Student: What surface does this minibinder cover on its target, a 2Fe-2S ferredoxin-type domain-containing protein from Actinomycetes?

The target sequence is: MRVEPLGVTIEVSPGETLIEAAWREGFDWPTVCYGQAQCAVCHVRVLDGVENLAPPESEEGDAIRTLLGARAGRLGEIRLACRLEVTGGAVVEKRGVRRS

The 91-residue starting binder is: SRFVRRMLELAVEFYIRVAGDEREGEKLAEDFLDNAEDFASPRAFFQIVVIGLRVYAERVAAVTGKREEIFRKFREQKAKLRKVLEEEENQ

In silico complex, binder last:
Amino acid sequence: MRVEPLGVTIEVSPGETLIEAAWREGFDWPTVCYGQAQCAVCHVRVLDGVENLAPPESEEGDAIRTLLGARAGRLGEIRLACRLEVTGGAVVEKRGVRRS
Amino acid sequence: SRFVRRMLELAVEFYIRVAGDEREGEKLAEDFLDNAEDFASPRAFFQIVVIGLRVYAERVAAVTGKREEIFRKFREQKAKLRKVLEEEENQ
């Protein structure tokens, strides 16, 4: 998984979410609910490789709709890093990701 | 925006008041500033800030054992945030 604009690659293991992998590899990821899918602050825009992402479950979709609203449609394909599992290569955009 | 700035100032104030944790409050503010334009509305932003303060209050209460005091301060801060939201929604 490549993360822009920081320009890093994060290896997401099977059964691991993107935010969990980011924490394991020493990145600070924007969040206030710490993986509870309640806040949408961890959201990413998918730039490439949507076919390599596990499909979202209803909890994730509901949070995106409620908190990002119509902006989600204008932002393109949006996922929550705390629910995003990966089966192959992909590229996401997230501002505010930093090395700890 | 002035609304976002006021909300985040109140959030940082809460971190300082409950644990003297200005650095952690400033980190939260930076995370919100990086993503503030993506949220659906002033009400959505308010809800997200309140979630963040509640999560933080739970953590401080667990460490200190001062649950009643901390959640009293949380409720006071939430009321301040709600007033800022109401002012924004009435303009």

Tutor: It covers mostly loops, including the target's V32, Y34 and V41, along with H43 on a strand and L67 and L68 on a helix. Charged residues such as K94 and R98 border the patch. All structures here are computed, so every effect on binding is a prediction, not a measurement.

Student: The binder's E37, in helix 2, makes a backbone hydrogen bond to target R71. What does E37D do?

Tutor: Predicted binding is about the same, so the start remains the incumbent, our best design so far. D37 keeps the bond, which presumably doesn't depend on side-chain length.

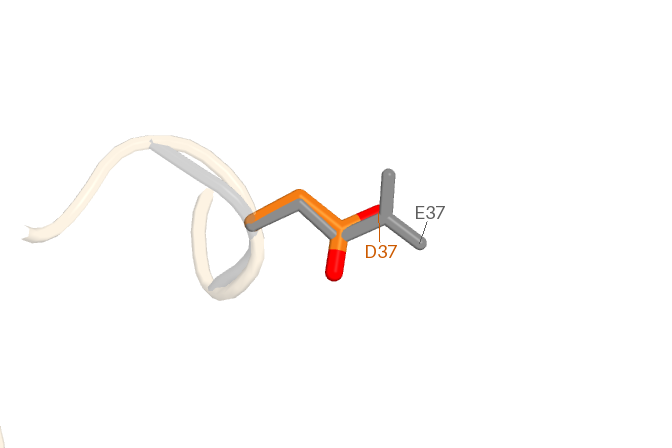
E37D has no target residue near enough to draw; close-ups show old side chains in gray, new ones in orange and target residues in blue. These views use one predicted model apiece and draw its polar contacts as dashes; the text counts only contacts that most of the models share.

Student: And K27Q+A40E? K27 rests against target D28, while the binder's loop residue A40 touches L68 and bonds backbone to backbone with L67.

Tutor: The predicted effect is neutral. Q27 only grazes target R98, and E40 keeps the backbone bond while leaning on G69. Preserving that bond may help explain the tolerance.

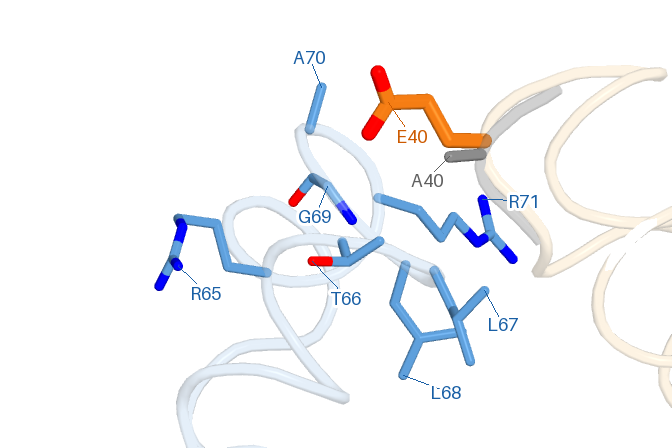
A40E is shown with target residues R65 through R71.

Student: In helix 3, I48 lies against target L67. How does I48F fare?

Tutor: This candidate is predicted to bind far worse. It has no reliable modeled placement, so contacts can't explain why, though a bulky ring may not fit.

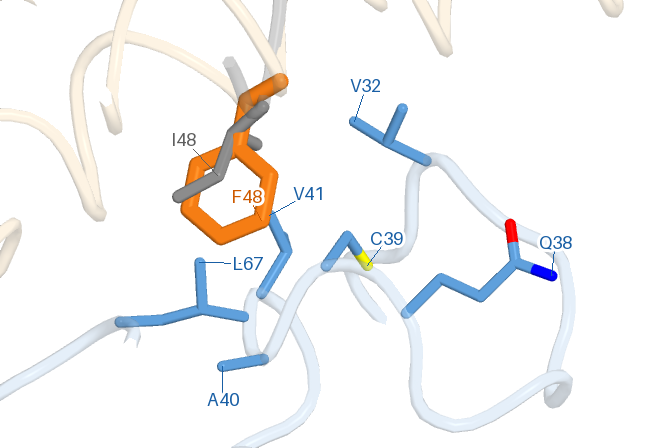
I48F is shown with target V32, C39, V41 and L67.

Student: What about D38Y? The aspartate hydrogen-bonds to target H43, touches H43 and L75, and forms a salt bridge with R95.

Tutor: Predicted binding hardly changes, and the incumbent stays. Tyrosine loses both polar links but still lies against H43 and L75, where its ring may compensate.

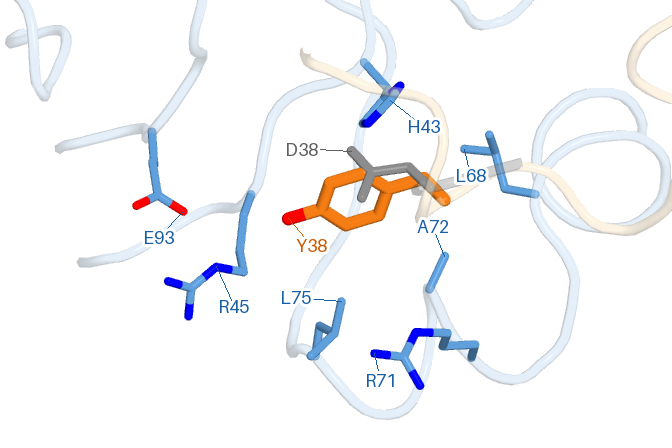
D38Y appears with target H43, L68, R71 and L75.

Student: E30 just brushes target R98. What happens with E30D?

Tutor: The predicted effect is again neutral. The shorter acid has no lasting target contact, but there is probably little to lose.

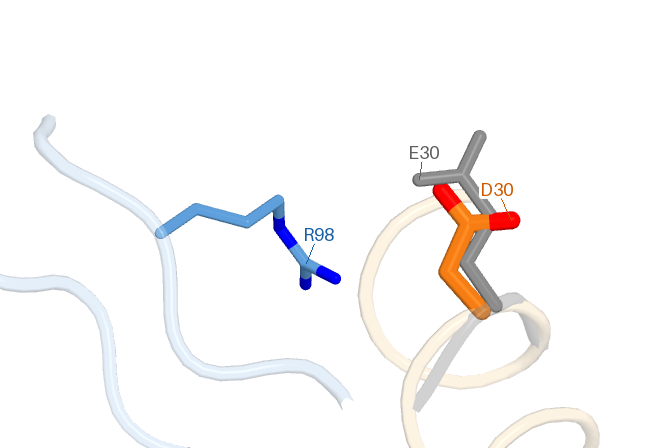
E30D is shown beside target R98.

Student: F32, in helix 2, sits against target V32 and V41. What does F32L do?

Tutor: It is predicted to boost binding greatly, and this candidate becomes the incumbent. Leucine touches both valines, and the binder's I51 now reaches target C39. A smaller hydrophobic side chain probably lets the surfaces settle together better.

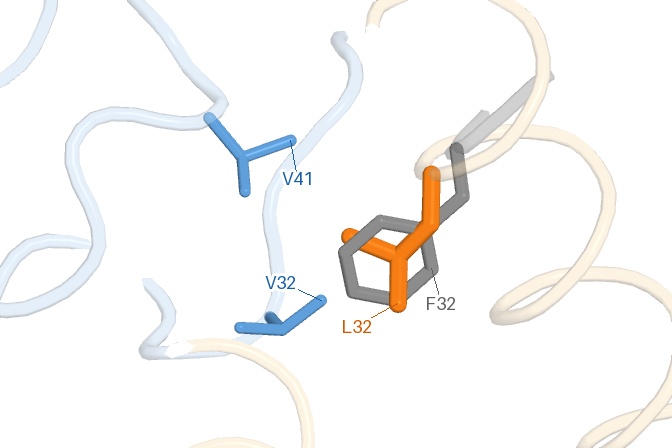
F32L appears with target V32 and V41.

Student: With L32 in place, what about Q47T? Q47 touches target L67 from helix 3.

Tutor: Predicted binding holds level, so the mutation isn't kept. Threonine also touches L67, suggesting that glutamine's length isn't needed.

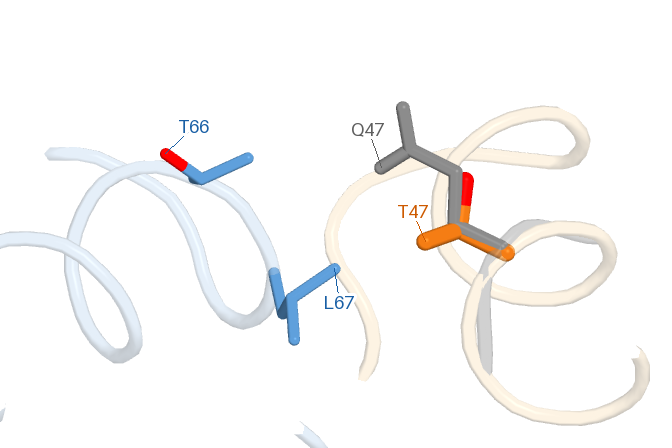
Q47T is shown with target T66 and L67.

Student: And D38M? In this incumbent, D38 rests on target H43 and hydrogen-bonds to it.

Tutor: The predicted effect is negative. Methionine contacts H43 and L75 without the hydrogen bond. Tyrosine loses that bond harmlessly in the starting design, so perhaps a flexible chain compensates less well than a ring.

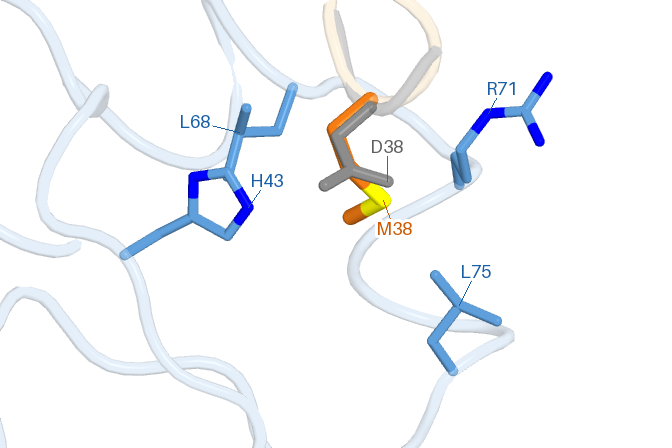
D38M appears with target H43, L68, R71 and L75.

Student: The binder's loop residue F39 nestles against target V41 and L68. How does F39Y compare?

Tutor: It is predicted to bind about equally well, and F39 stays. Tyrosine keeps L68 and trades V41 for H43, so either aromatic ring seems acceptable.

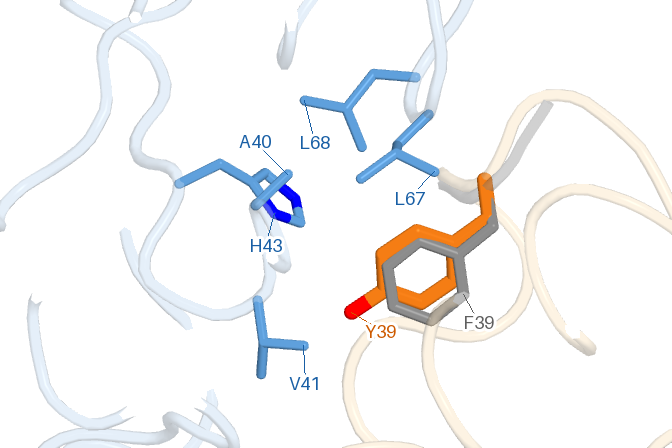
F39Y is shown with target V41, H43, L67 and L68.

Student: What about D38Q+A40M, which changes the residues holding target H43 and the L67 and L68 pair?

Tutor: Together they are predicted to diminish binding sharply. Q38 has no stable contact, and M40 touches L68 but loses the backbone bond to L67. The binder's L32 and F39 also leave target V41. The loop may be displaced, but neither mutation can be blamed alone.

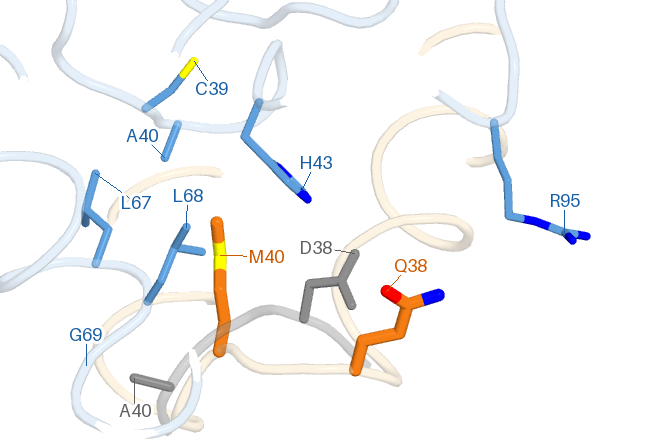
D38Q+A40M appears with target H43, L67, L68 and R95.

Student: The binder's L28, in helix 2, contacts target V32. What does L28N do?

Tutor: The predicted effect is positive, so N28 joins L32 in the incumbent. Asparagine still touches V32 and hydrogen-bonds to target Y34, which also gains contacts from the binder's V55 and R59. A polar amide may suit the surroundings of that tyrosine better than leucine does.

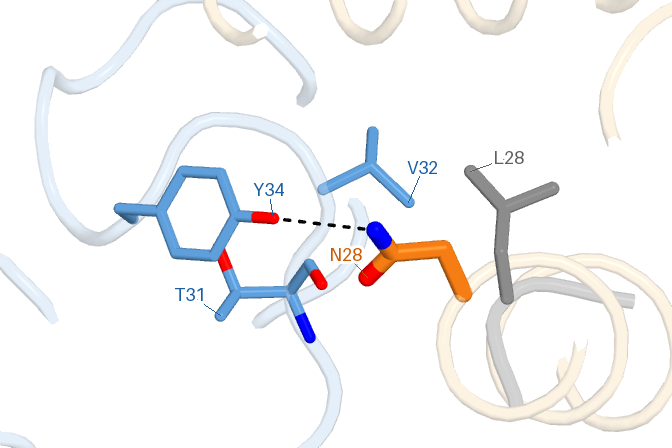
L28N is shown with target T31, V32 and Y34.

Student: I48 still lies against target L67. What happens with I48W?

Tutor: The candidate is predicted to bind far worse. Tryptophan touches target C39, V41 and L67 and hydrogen-bonds to the C39 backbone. However, the binder's N28 loses V32 and Y34, and its D31 loses a bond to the target's T31 backbone. As with phenylalanine, bulk is the likely problem, here apparently shifting helix 2.

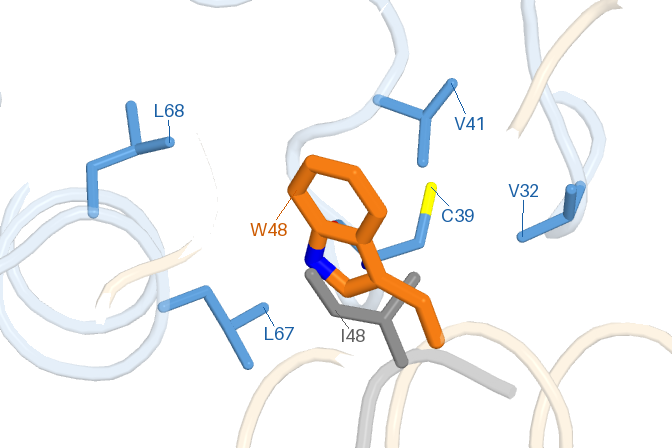
I48W appears with target V32, C39, V41 and L67.

Student: In the incumbent, E30 forms a salt bridge with target R98. What about E30R?

Tutor: Predicted binding is essentially unchanged, so the incumbent stands. R30 puts a positive charge near R98, and the binder's N28, V55 and R59 lose their links to target Y34. The contacts don't explain why this costs so little.

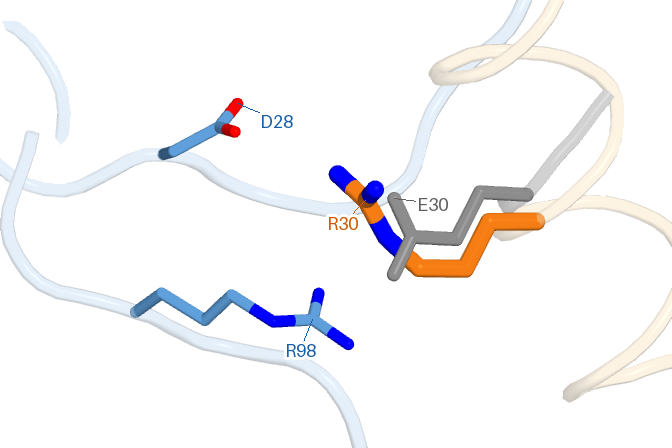
E30R is shown with target D28 and R98.

Student: And N28S+V55L? N28 engages target V32 and Y34, while V55, in helix 3, touches C33 and Y34.

Tutor: This pair is predicted to diminish binding. Serine scarcely reaches V32, and leucine keeps C33 but not Y34. The binder's I51 and R59 also lose target C39 and Y34, respectively. Serine may be too short or leucine too large, but the pair doesn't separate those possibilities.

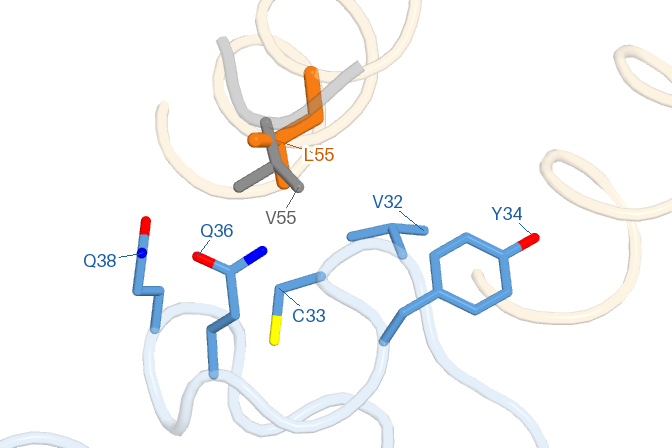
V55L appears with target V32, C33, Y34 and Q38.

Student: How about N35E+A40M? N35 touches target H43 and hydrogen-bonds to K94, and the binder's A40 holds L67 and L68.

Tutor: The predicted effect is strongly negative. E35 forms a salt bridge with K94 but leaves H43, while M40 loses the backbone bond and only skims the target. Both candidates containing A40M lose that bond, which makes methionine suspect, though it never appears alone.

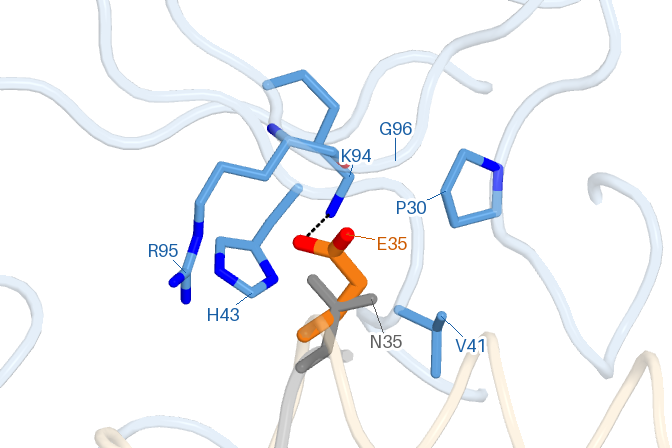
N35E is shown with target P30, H43, K94 and R95.

Student: What about E30R+V55A? E30 pairs with target R98, and V55 rests on C33 and Y34.

Tutor: This candidate is predicted to bind better and becomes the incumbent. R30 forms a salt bridge with target D28 and lies against R98 despite their like charges. A55 keeps both contacts, although the binder's N28 loses its hydrogen bond to Y34. Since E30R alone is neutral, the gain probably comes from alanine fitting more closely, alone or in concert with arginine.

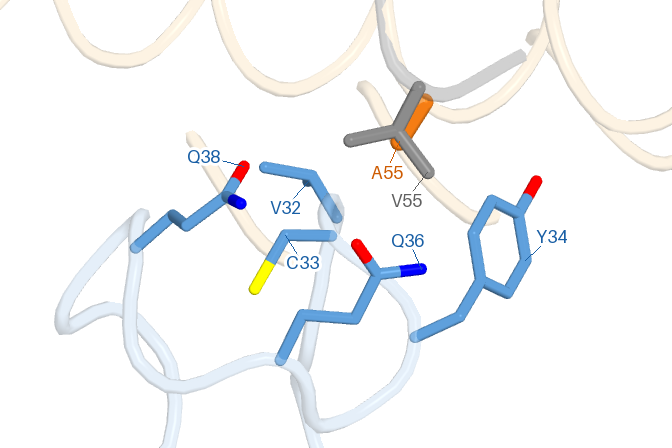
V55A appears with target V32, C33, Y34 and Q38.

Student: Which design comes out best overall?

Tutor: The one carrying L28N+E30R+F32L+V55A, which is predicted to bind far better than the start and has a confidently modeled interface.

Its sequence is: SRFVRRMLELAVEFYIRVAGDEREGEKNARDLLDNAEDFASPRAFFQIVVIGLRAYAERVAAVTGKREEIFRKFREQKAKLRKVLEEEENQ

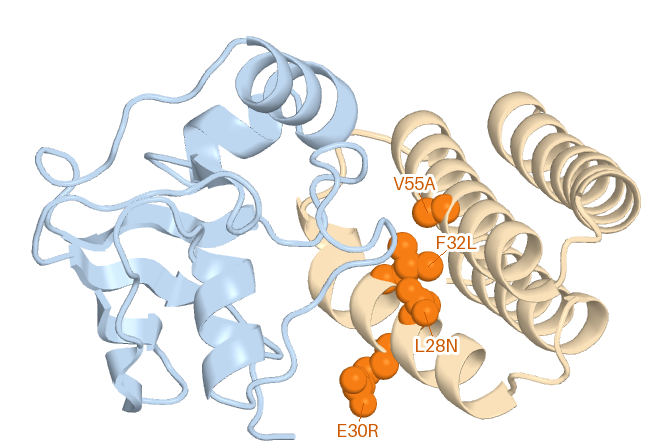
The final complex shows the target in pale blue, the binder in pale orange and the side chains that differ from the start as orange spheres.

Student: So what does this target want from a binder?

Tutor: The predictions favor modestly sized side chains against the target's loop from V32 to V41. On the binder, that means leucine over phenylalanine at 32, isoleucine over large aromatics at 48, and probably alanine at 55. They also favor asparagine at 28, although its hydrogen bond to target Y34 seems dispensable.

The favored interface keeps N35 bonded to target K94, D38 bonded to H43, an aromatic ring at 39, and the backbone of the binder's A40 paired with L67. Binder positions 30, 37 and 47 tolerate the single mutations tried.

The predictions argue against methionine at 38, the pairs containing A40M, and N28S+V55L. They also warn against adding bulk at 48, where extra local contacts can come at the expense of the rest of the interface.